Student: This site mixes greasy surface, including a tryptophan, with charged side chains of both signs. A binder has to cover the first without leaving the second unpaired. The target is a winged helix-turn-helix domain-containing protein from Oscillospiraceae, and the binder is a nanobody. Residues are numbered sequentially along each chain, not by an antibody scheme.
Target sequence: YLPDLLTFGAVTLNRSTYQLLYQGRDQALSGKEFQLLEMMMQAPGSIIPTERFITHLWGWDTNVDTSVVWVHISNLRKKIAALGAPLEIRFVRNAGYVLEDKA
Starting nanobody: QVQLVESGGGLVRTGGSLRLSCAASGSSFGIDDMKWYRQAPGLQREWIATIELSGKTKYASSVEGRFTGSRENEETVYLYLNNLEPEDTAVYYCEVEDSITKKDYWGQGTQVTVSS

A model of the two together, with the target as the first chain:
């Protein structure tokens, strides 16, 4: 049994509803946006290579281009901003992405 | 605050080629499309290419078929300038609009000079 709620700083991800929650506000995530954020919340402080997102979300033998990850990350950033949450998804050139709490 | 740095300009003979690059840095958060403009002396700045976050590209008719854009990652794009002509002489600028704040950012430009 996995917990329904995953917490990172003052922000909560509801695994049952795909909602991101902050100070009484929420934003619904798409399936891919949820999976990306879940991966980052489960690896705090760790840089996740872009290819690891592709493998995890679409599988080993896939033709998915890395630009698909960039688009989903961009959409996720916009939802984080709309929520007003103090989270940053930072791109680290030649390495990948890391989730940071900016509170 | 986004900072854009163009590079790759220089002096080249007619028919030559150059690769320009634009790299974004700083506390960036909403970079989607990255665009290329150019400005020849005494003329208005003209849009020449858009490289979407997806990698899809669009070109002004004046450069289509000769210039090719590509995207290395969400912060870095290239513009390949082929079959250059003296009329391509200009300062080439990279531009982004932050899709969250709607603020425009411009680089300082890189000079391309095409000699006969």
């Amino acid at each position: 049994y996995l917990p329904d709620l995953l917490t990172f700083g003052a922000v909560t991800l509801n695994r049952s509803t795909y909602q991101l929650l902050y100070q009484g506000r929420d934003q619904a995530l798409s399936g891919k946006e949820f999976q990306l954020l879940e991966m980052m919340m489960q690896a705090p402080g760790s840089i996740i290579p872009t290819e690891r997102f592709i493998t995890h979300l679409w599988g080993w033998d896939t033709n998915v281009d890395t630009s698909v990850v960039w688009v989903h990350i961009s959409n996720l950033r916009k939802k984080i901003a709309a929520l007003g949450a103090p989270l940053e998804i930072r791109f680290v050139r030649n390495a990948g992405y890391v989730l940071e709490d900016k509170a | 605050q986004v900072q854009l740095v163009e590079s790759g300009g220089g002096l080249v003979r007619t028919g030559g080629s150059l690769r320009l690059s634009c790299a974004a840095s700083g506390s960036s958060f909403g970079i989607d499309d990255m665009k290329w403009y150019r400005q020849a002396p005494g003329l208005q700045r003209e849009w020449i290419a858009t490289i979407e976050l997806s990698g899809k590209t669009k070109y002004a008719s004046s450069v289509e078929g000769r210039f090719t854009g590509s995207r290395e990652n969400e912060e870095t794009v290239y513009l390949y300038l082929n079959n250059l002509e003296p009329e391509d002489t200009a300062v080439y600028y990279c531009e982004v609009e932050d899709s969250i704040t709607k603020k425009d950012y411009w680089g300082q430009g890189t000079q391309v000079t095409v000699s006969s």
What holds the starting design in place?

Tutor: First, a caution: nobody has measured binding here, and both the structures and the outcomes come from a structure prediction model. In the modelled complex, the binder's L53, in CDR2, lies against the target's W70 and V71, while I100, in CDR3, covers the target's A81. D32, in CDR1, forms a salt bridge with the target's K78 and a hydrogen bond to its S74. The binder's framework helps too: E74 and E75 pair with the target's R77 and R93, and R71 and N73 rest on W70. This design is the first reference.

Student: Take S99R, in CDR3. S99 makes only slight contact with the target's K78. What does arginine do there?

Tutor: S99R is predicted to diminish binding greatly, so the reference stands. The model no longer settles on a reliable placement for the binder, which leaves no new contacts to interpret. Perhaps a much larger side chain is hard to fit where a small serine sits.

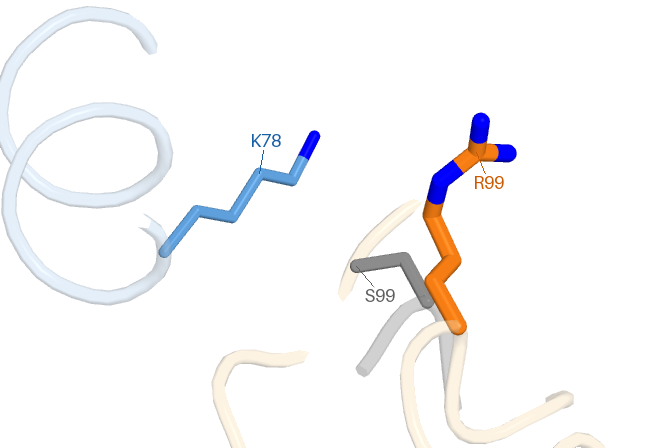
Close-up of S99R, with the old side chain in gray, the new one in orange and the target's K78 in blue. Dashes in these pictures mark polar contacts in a single prediction; only those that persist from model to model count as bonds in the text.

Student: The next design makes two replacements in CDR2, S54N and G55K. S54 offers a backbone hydrogen bond to the target's S67, and G55 has no lasting contact.

Tutor: Together they are predicted to boost binding greatly, and both carry forward into a new reference. N54 loses the backbone hydrogen bond and only grazes the target's S67 and V71. K55 gains much more: it lies along D65, S67 and W70 of the target and forms a salt bridge with D65. Opposite charges probably help, but this pair alone can't divide the credit.

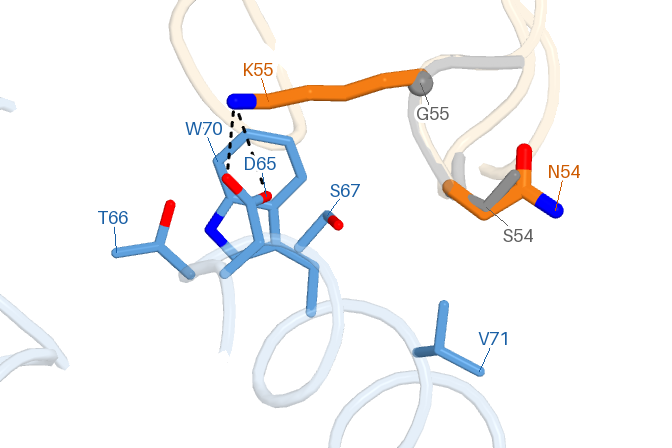
Close-up of S54N and G55K, with the target's D65, T66, S67, W70 and V71.

Student: Now N54Y, on that new reference. Asparagine touches S67 and V71 lightly; tyrosine is larger and aromatic.

Tutor: A large drop in binding is predicted for N54Y, and N54 stays. The binder's placement becomes unreliable, so the contacts can't say why. Tyrosine's bulk may be too much for this spot.

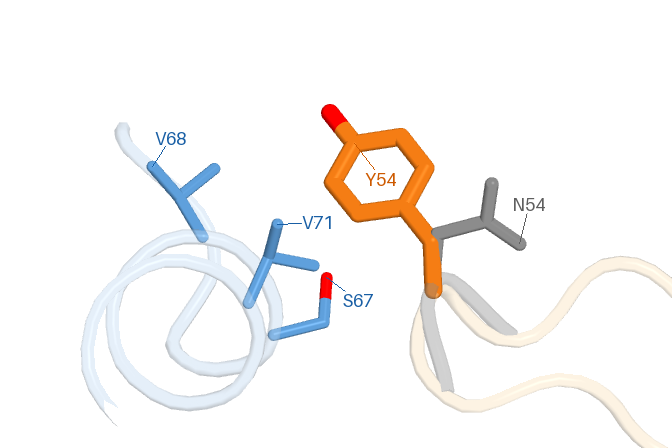
Close-up of N54Y, with the target's S67, V68 and V71.

Student: What about F29I in CDR1? F29 just brushes the target's R77.

Tutor: F29I is predicted to leave binding about unchanged, and it isn't adopted. Isoleucine brushes R77 just as phenylalanine did. Swapping one greasy side chain for another seems to matter little where contact is this light.

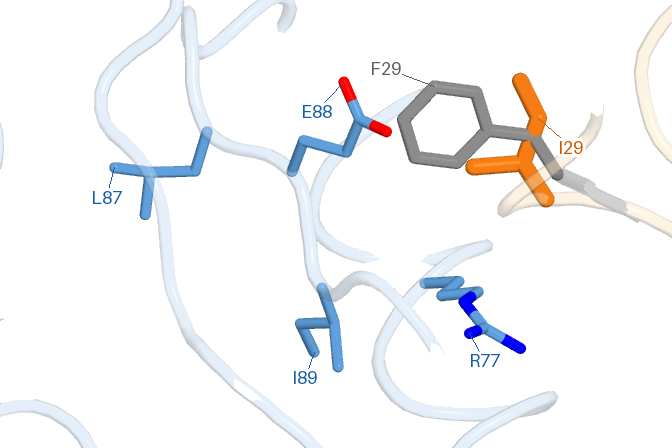
Close-up of F29I, with the target's R77, L87, E88 and I89.

Student: Next come S28T in CDR1 and E52K in CDR2, made together. Neither original residue has a lasting contact with the target.

Tutor: The pair is predicted to make almost no difference to binding, so the reference is kept. T28 and K52 find no lasting partner either. The binder's F29 does settle more firmly against the target's R77, but with no visible benefit overall.

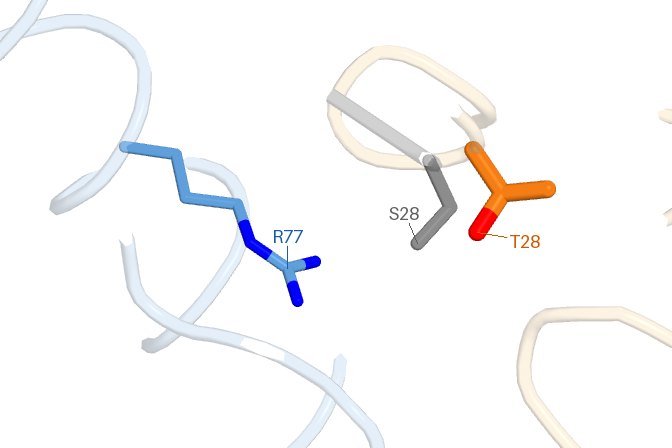
Close-up of S28T, with the target's R77.

Student: Then L53P is paired with I100L. L53 covers the target's W70 and V71, and I100 now lies against both K78 and A81.

Tutor: This pair is predicted to diminish binding greatly, and neither replacement is kept. The modelled placement falls apart, so the two effects can't be separated. Proline is a smaller, more rigid residue than leucine, which may cost cover over the tryptophan, but that is only an inference.

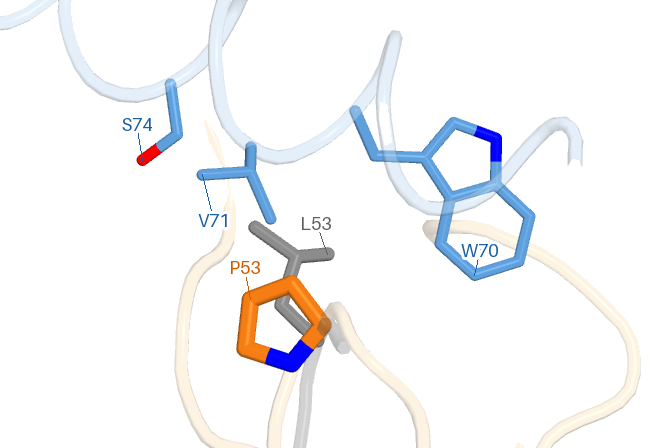
Close-up of L53P, with the target's W70, V71 and S74.

Student: I100D changes CDR3 alone. Could an acid beside the target's K78 make up for losing isoleucine?

Tutor: Apparently not: I100D is predicted to diminish binding greatly, and I100 remains. D100 only skims A81 and has no lasting contact with K78. Elsewhere, the binder's K55 no longer lies against D65, and its E74 leaves W70. A charged side chain is likely a poor substitute for a greasy one against alanine.

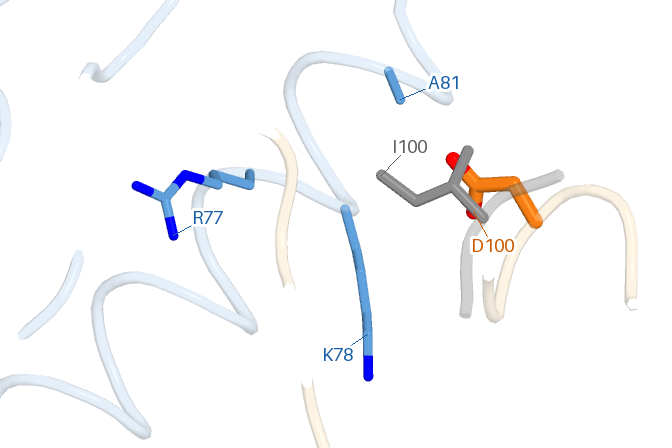
Close-up of I100D, with the target's R77, K78 and A81.

Student: The next design combines F29Y in CDR1 with L53T in CDR2. That puts a hydroxyl group near the target's R77 and a smaller, more polar residue at W70 and V71.

Tutor: Predicted binding drops sharply with this pair, so the reference doesn't change. The model again finds no dependable placement. Threonine offers less greasy surface than leucine, a plausible cost, though F29Y can't be cleared of blame.

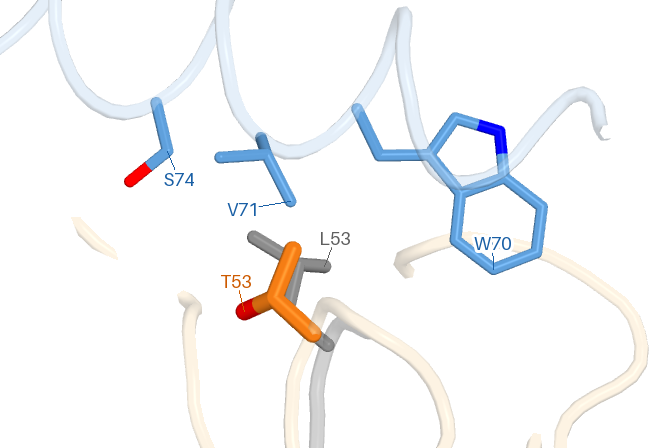
Close-up of L53T, with the target's W70, V71 and S74.

Student: What if position 29 becomes acidic, with F29D?

Tutor: F29D is predicted to boost binding, by a clear margin though not a huge one, and it becomes part of the reference. The contacts hardly explain it: D29 touches the target's R77 as lightly as F29 did, and the binder's E74 even loses its packing on W70. A general attraction between the acid and the basic R77 is a reasonable guess.

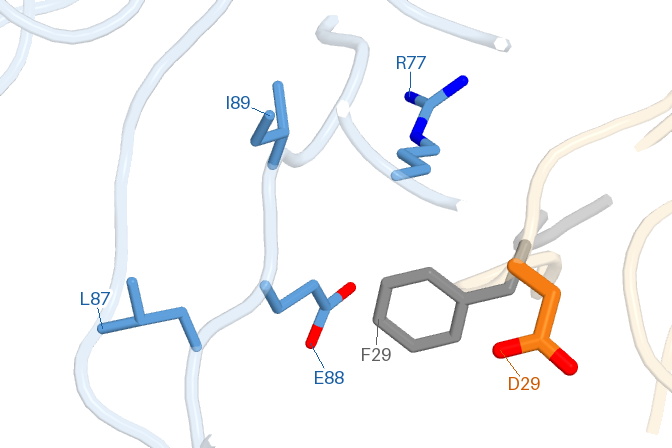
Close-up of F29D, with the target's R77, L87, E88 and I89.

Student: On that reference, G30A in CDR1 is joined by I100Y in CDR3. G30 lightly touches the target's R77; I100 lies against K78 and A81.

Tutor: The two together are predicted to diminish binding greatly, and both are dropped. A30 has no lasting contact, Y100 keeps A81 but not K78, and the binder's S28 comes away from the target's E88. Tyrosine's size may disturb the fit, but the pair doesn't show which replacement does the harm.

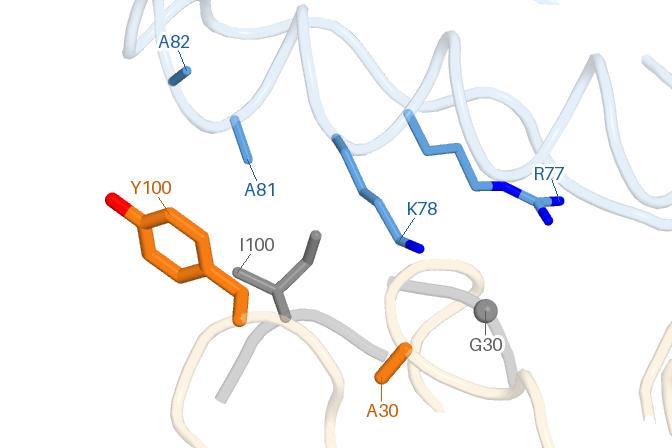
Close-up of G30A and I100Y, with the target's R77, K78, A81 and A82.

Student: Another pair is S28Y and I100A. In the reference, S28 rests against the target's E88.

Tutor: Binding is predicted to fall heavily, so S28 and I100 stay. Y28 moves to light contact with R77 and F91, and A100 reaches nothing lastingly. Some contacts appear, such as the binder's D29 on A81 and S99 hydrogen-bonded to K78, but K55 stops lying against D65. Alanine probably is too small to replace isoleucine's cover, though S28Y may share the blame.

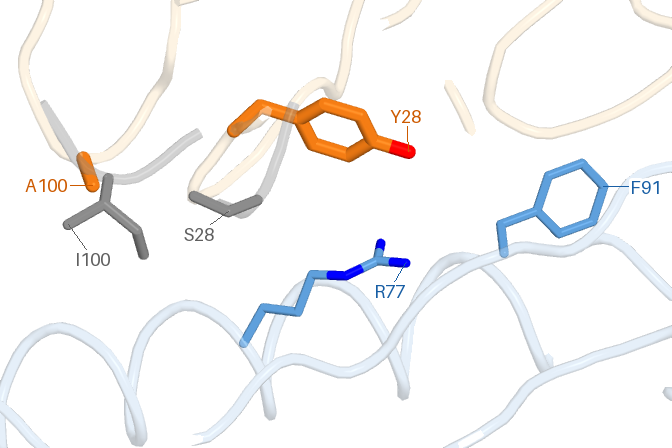
Close-up of S28Y and I100A, with the old binder laid onto the new pose and the target's R77 and F91 drawn.

Student: K55Y and S99Q come together next. K55 has the salt bridge with the target's D65, and S99 lightly touches S74 and K78.

Tutor: The pair is predicted to diminish binding greatly, and the reference holds. The binder has no trustworthy placement in the model. Tyrosine can't supply lysine's positive charge for D65, a likely cost, but S99Q changed as well.

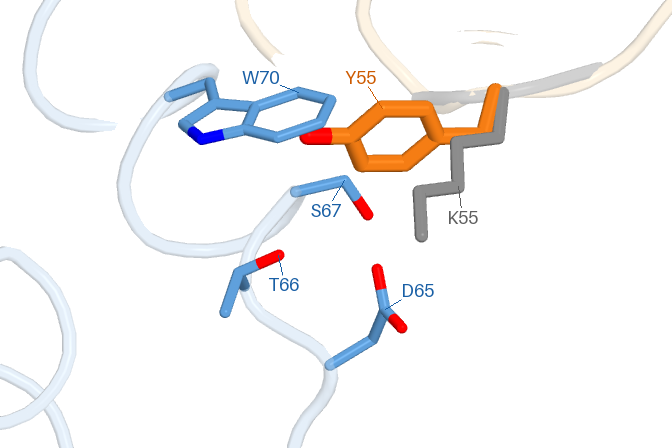
Close-up of K55Y, with the variant laid onto the earlier design's pose and the target's D65, T66, S67 and W70 drawn.

Student: And I100S alone, a small polar residue in CDR3?

Tutor: I100S is predicted to diminish binding, plainly but less severely than I100D, and it isn't kept. S100 has no lasting contact, so the cover over K78 and A81 is gone. Serine is likely too small and polar to restore it.

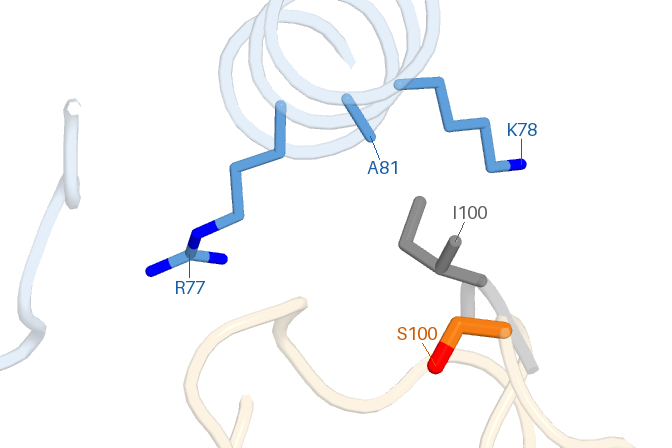
Close-up of I100S, with the target's R77, K78 and A81.

Student: D32Q tests the acid in CDR1. Glutamine is polar but uncharged, while D32 has both a hydrogen bond to S74 and a salt bridge with K78.

Tutor: D32Q is predicted to diminish binding greatly, so D32 stays. Q32 keeps the hydrogen bond to S74 but loses the salt bridge with K78, and the binder's I100 also loses its packing on K78. The missing negative charge is the likeliest reason.

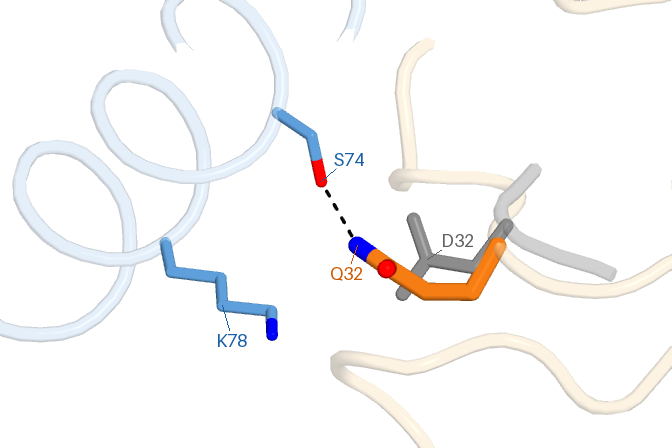
Close-up of D32Q, with the target's S74 and K78.

Student: I100V returns to CDR3 with a slightly smaller greasy side chain.

Tutor: Predicted binding stays about level with I100V, and the reference keeps isoleucine. V100 still covers the target's A81, though not K78. That suggests a branched, greasy side chain is enough here.

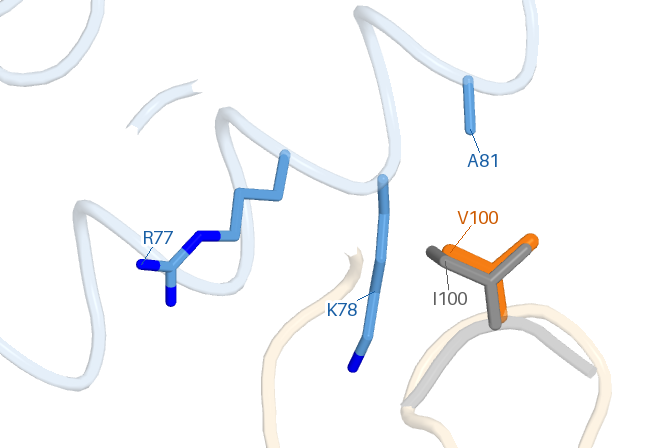
Close-up of I100V, with the target's R77, K78 and A81.

Student: K55I keeps a sizeable side chain in CDR2 but removes the charge. What happens to the contacts with D65, S67 and W70?

Tutor: They shrink to light touches, and K55I is predicted to diminish binding greatly. K55 therefore stays. The salt bridge with the target's D65 disappears, and the binder's I100 loses K78. Because nothing else was replaced, this design shows that lysine itself matters in the model, probably through its charge.

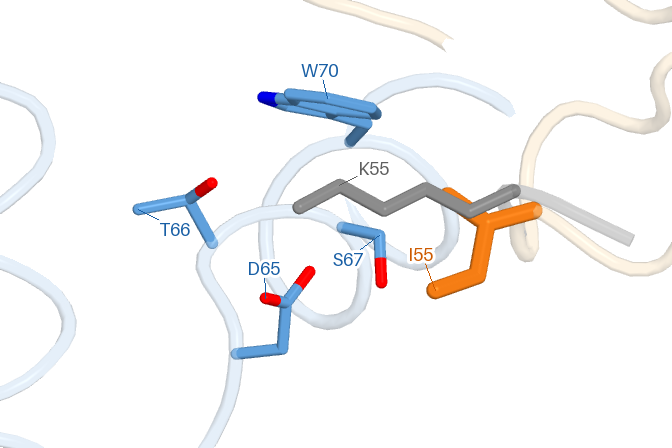
Close-up of K55I, with the target's D65, T66, S67 and W70.

Student: And D32L, which puts a greasy residue in place of the acid in CDR1?

Tutor: D32L is predicted to diminish binding greatly, and D32 is retained. L32 only grazes the target's S74, with both the hydrogen bond and the salt bridge to K78 gone. The binder's I100 also pulls away from K78. Leucine has no charge to offer a lysine.

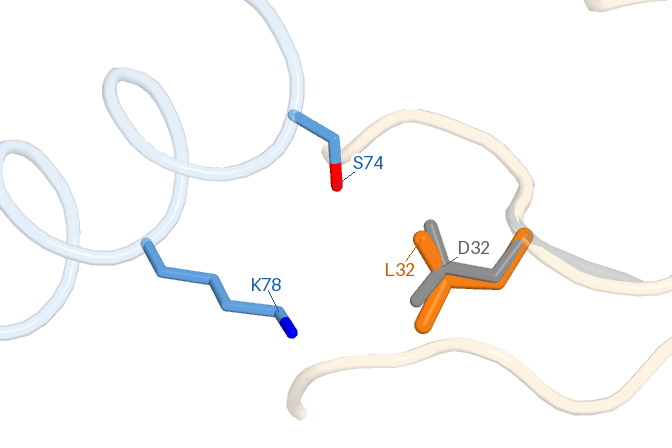
Close-up of D32L, with the target's S74 and K78.

Student: So which design ends up best, and how does it compare with the start?

Tutor: It is the reference carrying S54N, G55K and F29D, and it is predicted to bind far better than the starting design.
Final nanobody: QVQLVESGGGLVRTGGSLRLSCAASGSSDGIDDMKWYRQAPGLQREWIATIELNKKTKYASSVEGRFTGSRENEETVYLYLNNLEPEDTAVYYCEVEDSITKKDYWGQGTQVTVSS

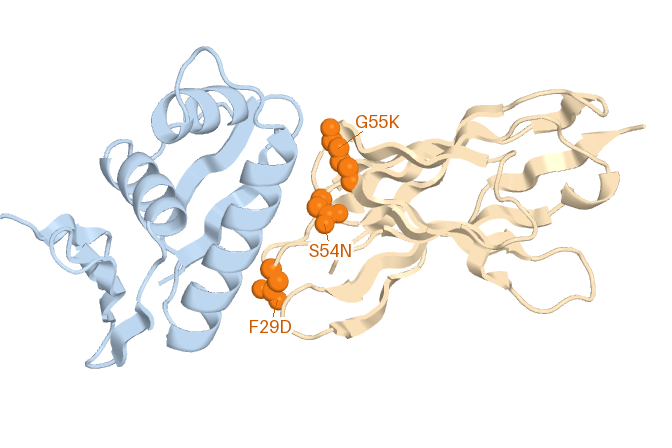
The whole final complex, with the target in pale blue, the binder in pale orange and the side chains that differ from the start as orange spheres.

Student: What does this target want from a binder, then?

Tutor: The predictions favor matching charge with charge around a greasy core. Position 32 wants aspartate for the target's K78; glutamine and leucine both fail there. Position 55 wants lysine for D65, and position 29 does best with aspartate near R77, though its contacts are too light to prove why.

Position 100 wants isoleucine or valine over A81. Aspartate and serine each lose ground alone, while leucine, tyrosine and alanine were tried only in losing pairs. Leucine at 53 covers W70 and V71 and looks worth keeping, but proline and threonine were also tested only in pairs.

Avoid tyrosine at 54. Asparagine works there, though its own share of the gain is unknown. Be wary of larger side chains at 99: arginine fails alone, glutamine only alongside K55Y. The framework's E74 and E75 pair with R77 and R93 in the final model, so keeping them is sensible, but no replacement tested them.